Side-chain swaps in an antibody Fv designed against Sel1

The target was the bacterial protein Sel1: MRVRNQSLLKEEHTMRTRKPIGTTARTGEICPDSGVWQPIGYSTTAPIAEGNRMPPYDGKAVTWKLIQYA

The starting Fv, numbered sequentially along each chain, was: VH: QVQLKESGPGLVAPSQSLSITCTVSGFSLTSYNVNWVRQPPGKGLEWLGMIFTRGRTTYNSALKSRLSISKDNSKSQVFLKMNSLHTDDTARYYCARMLDQAFDYWGQGTTLTVSS VL: DIQMTQSPASLSASVGETVTITCRASGNIIGLLAWYQQKQGKSPQLLVYYASSLADGVPSRFSGSGSGTQYSLKINSLQPEDFGSYYCQHPYSFSTTFGGGTKLEIK

A model of the two together, with the target as the first chain:
């Protein structure tokens, strides 16, 4: 009954090293994964691409939460 | 020094396919997304698509059925292919690096003319 | 899908004047907007990212502002080299587009 060895394979496959839904990143930090992000405390969302610095929310530094993979 | 340079065929007949290569230097394709943009003569900029650092792609929905973007990270090259060309595809084609959800460096562009 | 509406389509102004170009989004883009300048015959160049952050090497007479669905690029004290076309863009969404552009002509 073991599972597993599949999660131990490869690192070349895209999407295998996705950050968990709920991952946070603060304005100015590098976006760790492409997806739909939501600033904590607000109902709005935005798609933010991996590798970019996380944006401000209306000119203010905020904490963003990953809510959906791209 | 960051540079991008497009290279393409210049002139192509209608119904044929376009292949353009963007060769980059001064940065790694594993660290930056790259976008393709075109500009018909005398007109505005039209975004075509993007390849993410990890190789996934997204495309302009109006053109998606005809576009393919790929890359070779070890050769520092990004490729644009477009099928079923028609004269409205005549434009200058650019590749551009993305940082902070903006295109901070652009190639000089390469002109494609689609004509019989 | 987010559509970007840019105005005016063209604008004439004298050296030394201040001009404002606007861009409206069809939905809230929360400051995820860039501005580009394109001089005749040249590639576009980034001016502003994240609505108000000035790109490296861009003169301080350029400034971006706005929130929600409405954004502006302001050019104070126009110089002869500011002549050209300007584009806004929301650079990552399911239907990313540029604004239609603004041609700035110097009188």
């Amino acid at each position: 009954m073991r599972v597993r060895n599949q999660s131990l394979l490869k690192e070349e496959h895209t999407m295998r090293t996705r950050k968990p839904i709920g991952t946070t990143a603060r304005t100015g930090e590098i976006c760790p994964d492409s997806g739909v992000w939501q600033p904590i405390g607000y109902s709005t969302t935005a798609p933010i691409a991996e590798g970019n610095r996380m944006p401000p929310y209306d000119g203010k530094a905020v904490t963003w939460k990953l809510i959906q993979y791209a | 020094q960051v540079q991008l340079k497009e290279s393409g065929p210049g002139l192509v007949a209608p119904s044929q396919s376009l292949s353009i290569t963007c060769t980059v230097s001064g940065f790694s394709l594993t660290s930056y997304n790259v976008n393709w943009v075109r500009q018909p003569p005398g007109k505005g900029l039209e975004w075509l698509g993007m390849i993410f650092t990890r190789g996934r792609t997204t495309y302009n929905s109006a053109l998606k059925s005809r576009l393919s973007i790929s890359k070779d990270n070890s050769k520092s090259q990004v490729f644009l292919k477009m099928n079923s060309l028609h004269t409205d595809d005549t434009a200058r084609y650019y590749c551009a690096r993305m940082l902070d959800q903006a295109f901070d460096y652009w190639g000089q562009g390469t002109t494609l003319t689609v004509s019989s | 899908d987010i559509q970007m509406t840019q105005s005016p389509a063209s604008l004439s102004a004298s050296v030394g004047e201040t001009v404002t170009i606007t861009c409206r989004a069809s939905g809230n883009i929360i400051g995820l907007l860039a501005w580009y300048q394109q001089k005749q015959g040249k590639s576009p160049q980034l001016l502003v990212y994240y609505a108000s952050s000035l790109a490296d090497g861009v003169p301080s007479r350029f400034s971006g502002s706005g929130s929600g669905t409405q954004y502006s690029l302001k050019i104070n004290s126009l110089q002869p080299e500011d002549f050209g076309s300007y584009y806004c863009q929301h650079p990552y969404s399911f239907s990313t587009t540029f604004g239609g552009g603004t041609k700035l002509e110097i009188k």

All structures and outcomes were computed rather than measured, with each effect judged by comparing predicted interfaces.

The first trial made two swaps, heavy-chain Q101F and light-chain A51T, and predicted affinity declined from that of the starting design, which served as the baseline. Heavy-chain Q101, in CDR-H3, had hydrogen-bonded to the backbone of the target's P47 and A49 and lain against I48 and N52, whereas light-chain A51 had no steady contact. Phenylalanine cannot form such side-chain bonds, a plausible cost, but the variant could not be placed reliably on the target and neither swap was tested alone.

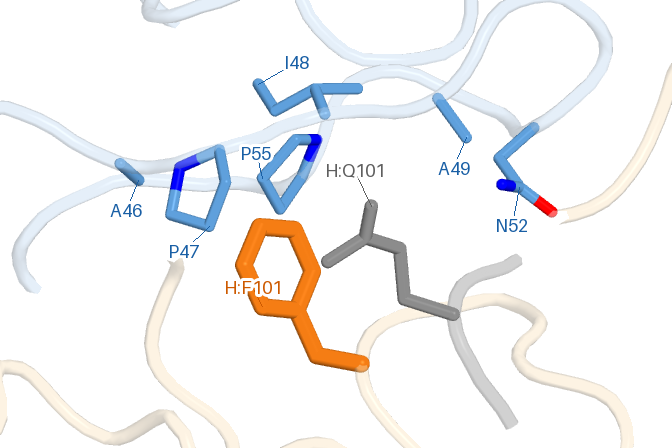
Heavy-chain Q101F is shown with the old side chain in gray, the new one in orange, and target residues including P47, I48, A49 and N52 in blue. Here and below, any dashes link polar atoms that lie close in one sampled model; only those that persist from model to model count as bonds in the text.

The second trial paired heavy-chain N33K with heavy-chain D100H, which seemed to hurt predicted binding badly. N33, in CDR-H1, had hydrogen-bonded to the backbone of the target's E50, and D100, in CDR-H3, had formed a salt bridge with the target's R53. A long cation in place of a small amide, or the loss of the acid, could have disturbed these contacts, but the modelled complex was too uncertain to tell.

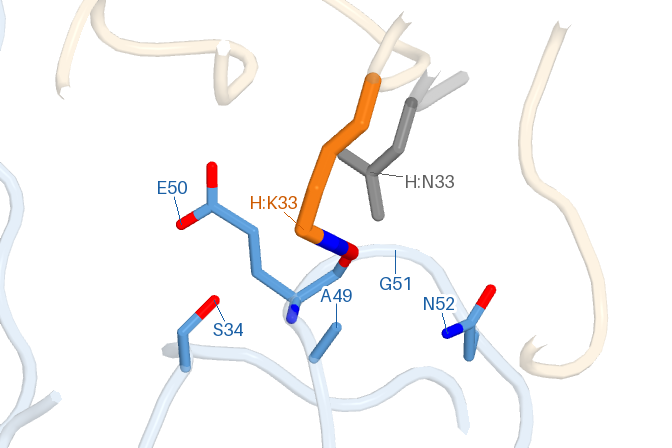
Heavy-chain N33K is shown near the target's A49, E50, G51 and N52.

In the third trial, predicted binding by the variant with heavy-chain N33G and M98S trailed that of the baseline. The swaps removed the amide that bonded to the target's E50 and the CDR-H3 methionine that rested on the target's N52. Shrinking both may have left the interface underfilled, although no dependable binding geometry emerged to confirm this.

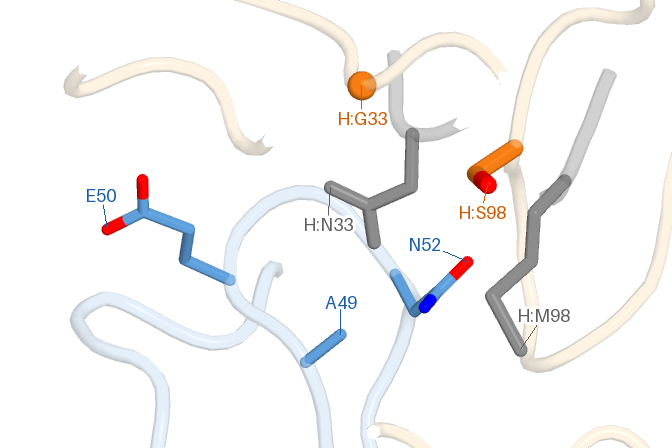
Heavy-chain M98S and N33G appear with the target's A49, E50 and N52.

The fourth trial tested heavy-chain N33D alone, and computed affinity fell, again without a trustworthy placement. Aspartate is about the size of asparagine but cannot donate a hydrogen bond, and it would bring a negative charge near the target's E50. The result suggested that the neutral amide mattered, in keeping with the losses in the pairs containing lysine or glycine here.

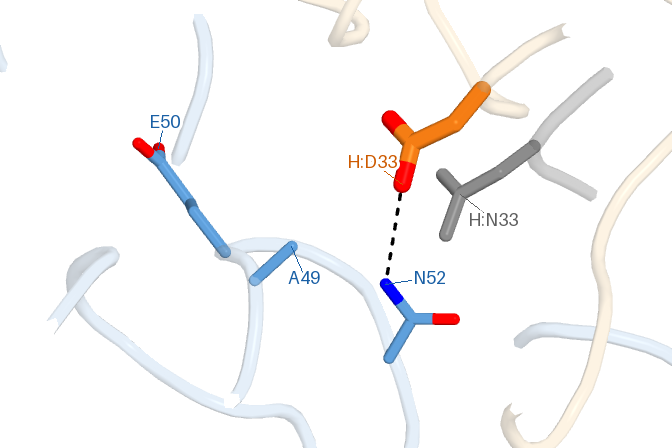
Heavy-chain N33D is drawn beside the target's A49, E50 and N52.

Light-chain N28Y, in CDR-L1, seemed to do nothing for predicted binding in the fifth trial. Asparagine had only grazed the target's T44, while tyrosine lay against it, and elsewhere heavy-chain R56 gained a hydrogen bond to the backbone of the target's A70. These additions apparently counted for little, and the starting design remained the baseline.

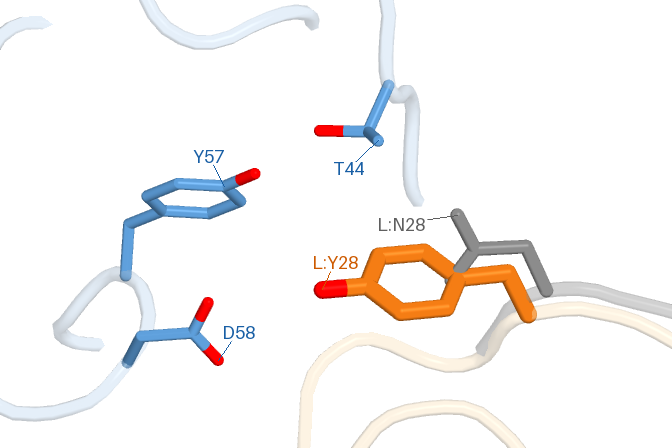
Light-chain N28Y is shown with the target's T44, Y57 and D58.

The sixth trial combined heavy-chain F52V and D100S, and predicted binding far surpassed that of the baseline. In CDR-H2, F52 had covered the target's A49 and E50, while valine kept only E50. Serine gave up the salt bridge to the target's R53 and made only light contact there and at N52. Meanwhile heavy-chain M50 settled against the target's A49, heavy-chain L99 met its R53, and heavy-chain R56 bonded to its M15 backbone, although heavy-chain Q101 and light-chain Y50 lost bonds to the target backbone. The smaller side chains may have let the loops seat differently, but the credit could not be divided between them. Both swaps entered the baseline.

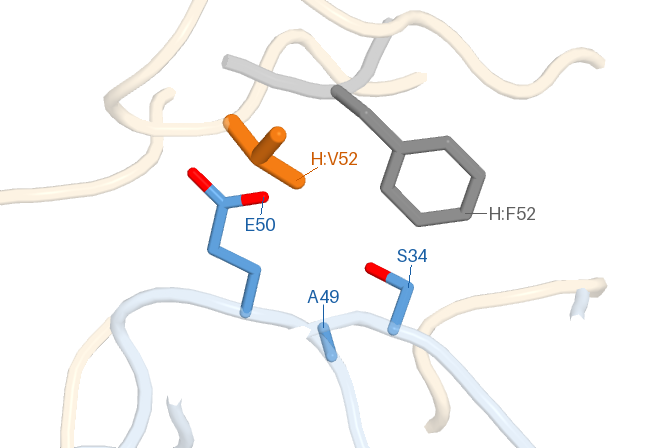
Heavy-chain F52V appears beside the target's S34, A49 and E50.

For the heavy-chain S100Q variant of the seventh trial, predicted affinity held steady. Glutamine reached far enough to lie against the target's R53, which serine had scarcely met. Closer contact with that arginine seemed to offer no net benefit from this position, and serine stayed.

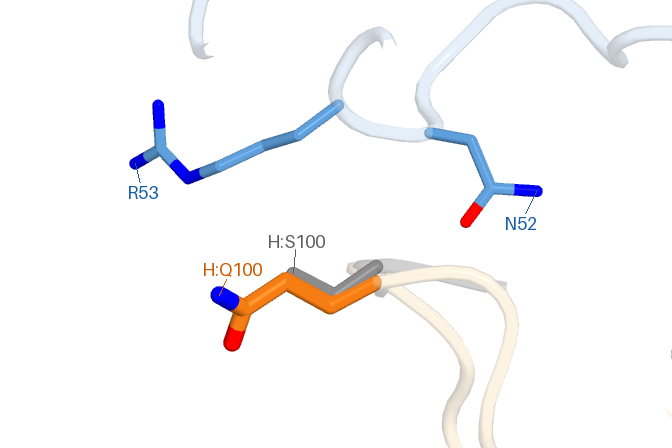
Heavy-chain S100Q is drawn with the target's N52 and R53.

In the eighth trial, heavy-chain M98V appeared to make no real difference to modelled binding. The shorter valine largely withdrew from the target's N52, and heavy-chain Q101 also lost its packing there, while light-chain I30 gained a backbone hydrogen bond with the target's D58. Either these changes offset each other or the packing was worth little. Methionine was retained.

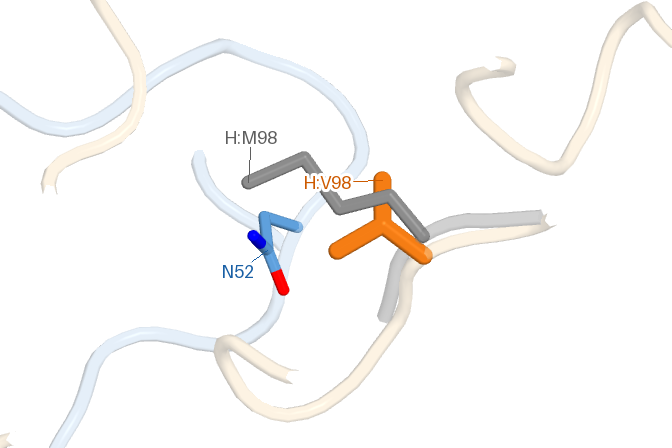
Heavy-chain M98V is shown next to the target's N52.

The ninth trial introduced light-chain Y50F in CDR-L2, and predicted binding resembled that of the baseline. Both rings lay against the target's P55 and P56, while heavy-chain Q101 traded a bond to the target's R53 backbone for contacts with P47, I48 and A49. Aromatic faces pair well with proline rings, and the hydroxyl appeared dispensable. The swap was not kept.

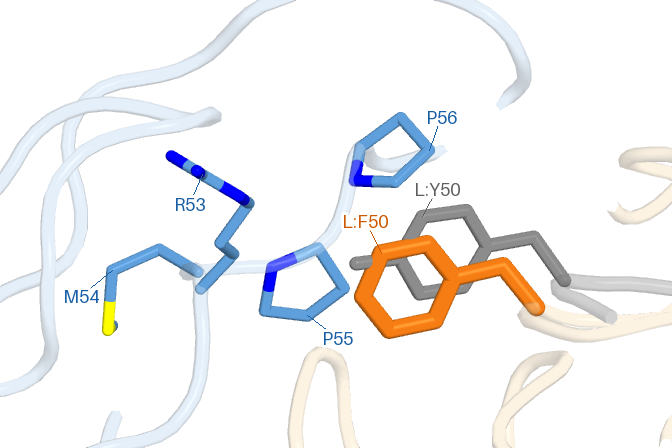
Light-chain Y50F appears with the target's R53, M54, P55 and P56.

With light-chain Y50W, in the tenth trial, predicted affinity improved. Tryptophan preserved the contacts with the target's P55 and P56 and extended to R53. Since tyrosine and phenylalanine had performed alike, the broader ring was the likely advantage, covering the arginine as well as the prolines. The swap joined the baseline.

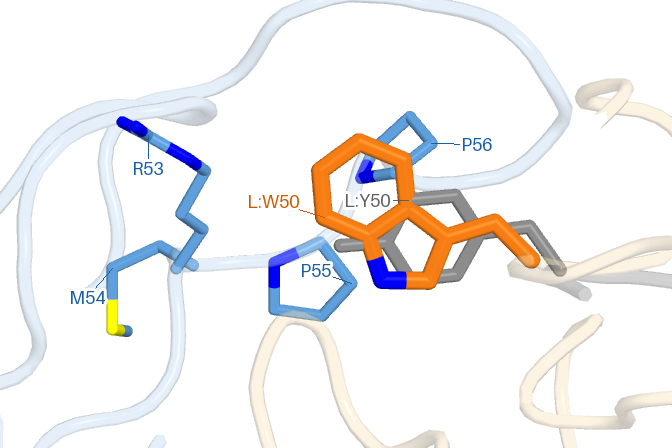
Light-chain Y50W appears with the target's R53, M54, P55 and P56.

The eleventh trial made the light-chain P91G swap in CDR-L3, which seemed to help predicted binding. Neither residue touched the target steadily, but other contacts shifted. Light-chain W50 reached the target's M54, and light-chain Y92 met its A46 and bonded to its T45 backbone, while heavy-chain M50 and R56 lost packing against the target. Replacing rigid proline with flexible glycine may have let the neighboring aromatic residues settle better. This swap was also carried forward.

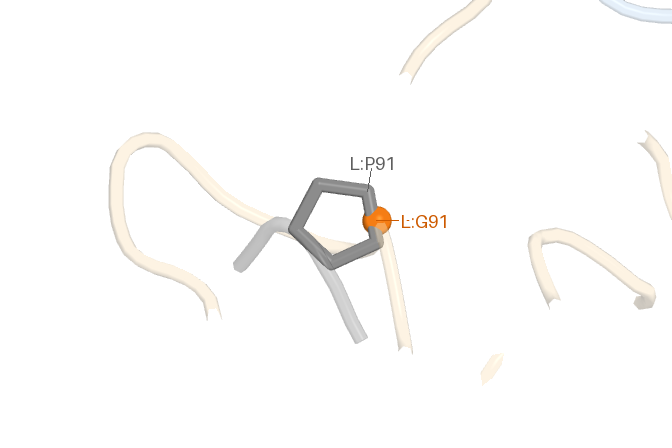
Light-chain P91G is shown with no target residue near enough to be drawn.

In the twelfth trial, computed binding by the heavy-chain V52I variant was similar to that of the baseline. Isoleucine rested on the target's E50 as valine had. Elsewhere, heavy-chain R56 bonded to the target's A70 backbone, and heavy-chain R54 came near the target's like-charged R18. The site seemed to tolerate an extra carbon without rewarding it, so valine remained.

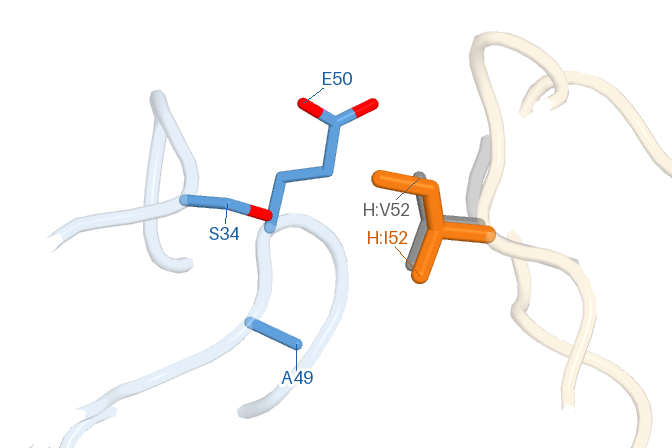
Heavy-chain V52I is drawn near the target's S34, A49 and E50.

For light-chain Y92F, the thirteenth trial, predicted affinity was essentially unchanged. Phenylalanine lost the hydrogen bond to the target's T45 backbone but still lay against A46 and P47. The ring therefore seemed to matter more than the hydroxyl at this CDR-L3 position. The baseline kept tyrosine.

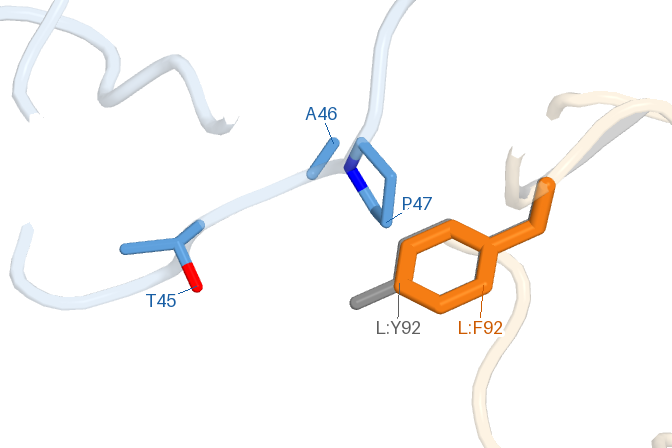
Light-chain Y92F is shown beside the target's T45, A46 and P47.

The fourteenth trial combined heavy-chain N33K and R54V, which seemed to hurt modelled binding severely. R54, in CDR-H2, had formed salt bridges with the target's D33 and E50 and hydrogen bonds to its backbone at R16 and T17, whereas valine merely brushed E50. Lysine touched the target's G51 in place of the bond to E50. Heavy-chain T53 gained contacts with the target's E50, but heavy-chain V52, M98 and L99 lost packing. Depriving two acids of their partner was probably costly, though N33K had also featured in an earlier large loss and R54V could not be blamed alone. Both were discarded.

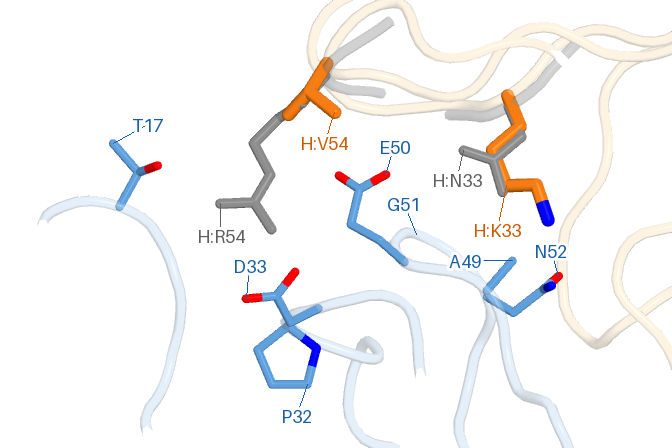
Heavy-chain R54V and N33K appear with target residues including T17, D33, E50 and G51.

In the fifteenth trial, predicted binding by the heavy-chain R56T variant roughly matched that of the baseline. This CDR-H2 arginine had only skimmed the target's A70, and threonine made no steady contact. Heavy-chain R54 lost its bond to the target's T17 and approached its R18, at little apparent cost. Position 56 seemed peripheral, and the swap was not adopted.

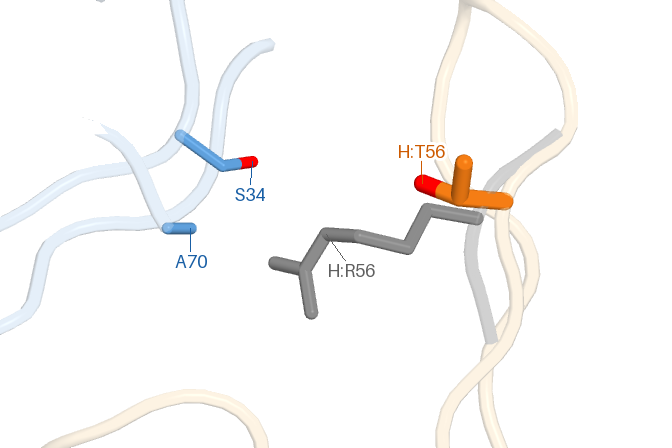
Heavy-chain R56T is drawn with the target's S34 and A70.

The sixteenth trial paired light-chain L32N with light-chain S93I, and predicted affinity declined sharply. L32, in CDR-L1, had rested against the target's P55, which asparagine hardly reached. Isoleucine, in CDR-L3, gained packing and a backbone hydrogen bond with the target's P47, but light-chain I30 lost its packing on the target's Y57 and light-chain Y92 its bond to the target's T45. A polar residue may have suited the proline surface poorly, or the bulkier isoleucine may have displaced its loop. The effects were not separated, and neither swap was kept.

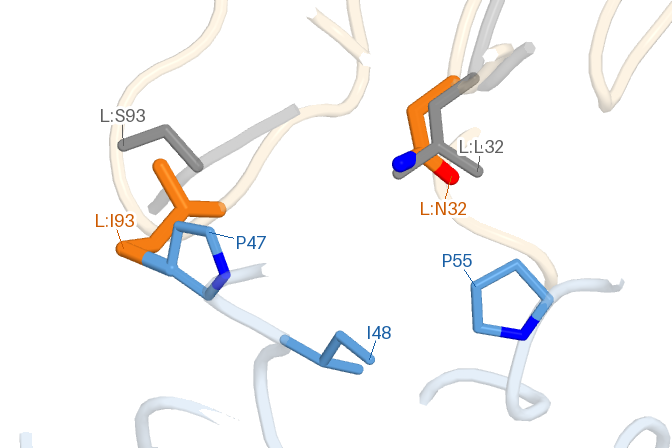
Light-chain S93I and L32N are shown with the target's P47, I48 and P55.

The best design was thus the one from the eleventh trial, carrying heavy-chain F52V and D100S and light-chain Y50W and P91G. It had a confidently modelled interface and was predicted to bind far better than the starting Fv.

Its sequence was: VH: QVQLKESGPGLVAPSQSLSITCTVSGFSLTSYNVNWVRQPPGKGLEWLGMIVTRGRTTYNSALKSRLSISKDNSKSQVFLKMNSLHTDDTARYYCARMLSQAFDYWGQGTTLTVSS VL: DIQMTQSPASLSASVGETVTITCRASGNIIGLLAWYQQKQGKSPQLLVYWASSLADGVPSRFSGSGSGTQYSLKINSLQPEDFGSYYCQHGYSFSTTFGGGTKLEIK

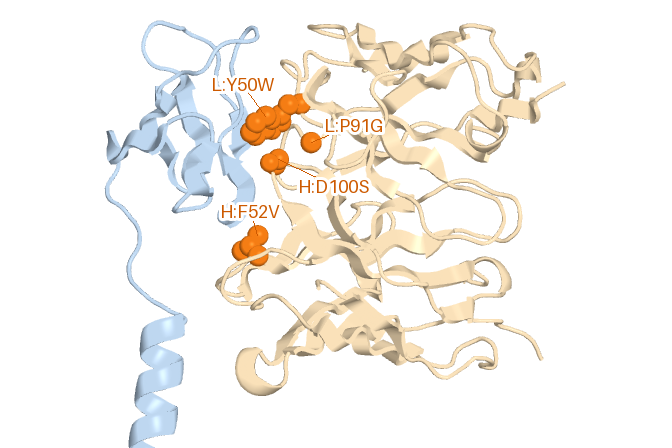
The whole final complex is shown with the target in pale blue, the binder in pale orange, and the side chains that differ from the start as orange spheres.

Against Sel1, the predictions favored polar recognition around the target's D33 and E50. Heavy-chain R54 supplied a positive charge to both acids, heavy-chain T53 a hydrogen bond to E50, and heavy-chain N33 a neutral amide for the E50 backbone. Heavy-chain residues 98 to 101 met the target's N52 and R53 through packing and backbone hydrogen bonds. A compact aliphatic residue at heavy-chain 52 together with a neutral polar one at 100 was preferred to the original phenylalanine and aspartate, even at the price of a salt bridge.

On the light chain, the predictions favored nonpolar surfaces against the target's prolines: a broad aromatic ring at position 50 over the target's R53 to P56, leucine at 32 against its P55, and a ring at 92, with or without a hydroxyl, against its A46 and P47. Glycine was preferred to proline at light-chain 91. Light-chain I30 and F94 also packed against the target but were never varied. Extra contact from light-chain 28 or heavy-chain 100 brought no predicted gain. The clearest thing to avoid was an acid at heavy-chain 33. On the weaker evidence of paired swaps, the predictions also disfavored lysine or glycine there, the loss of heavy-chain R54 or Q101, and a polar residue at light-chain 32 alongside a bulky one at 93.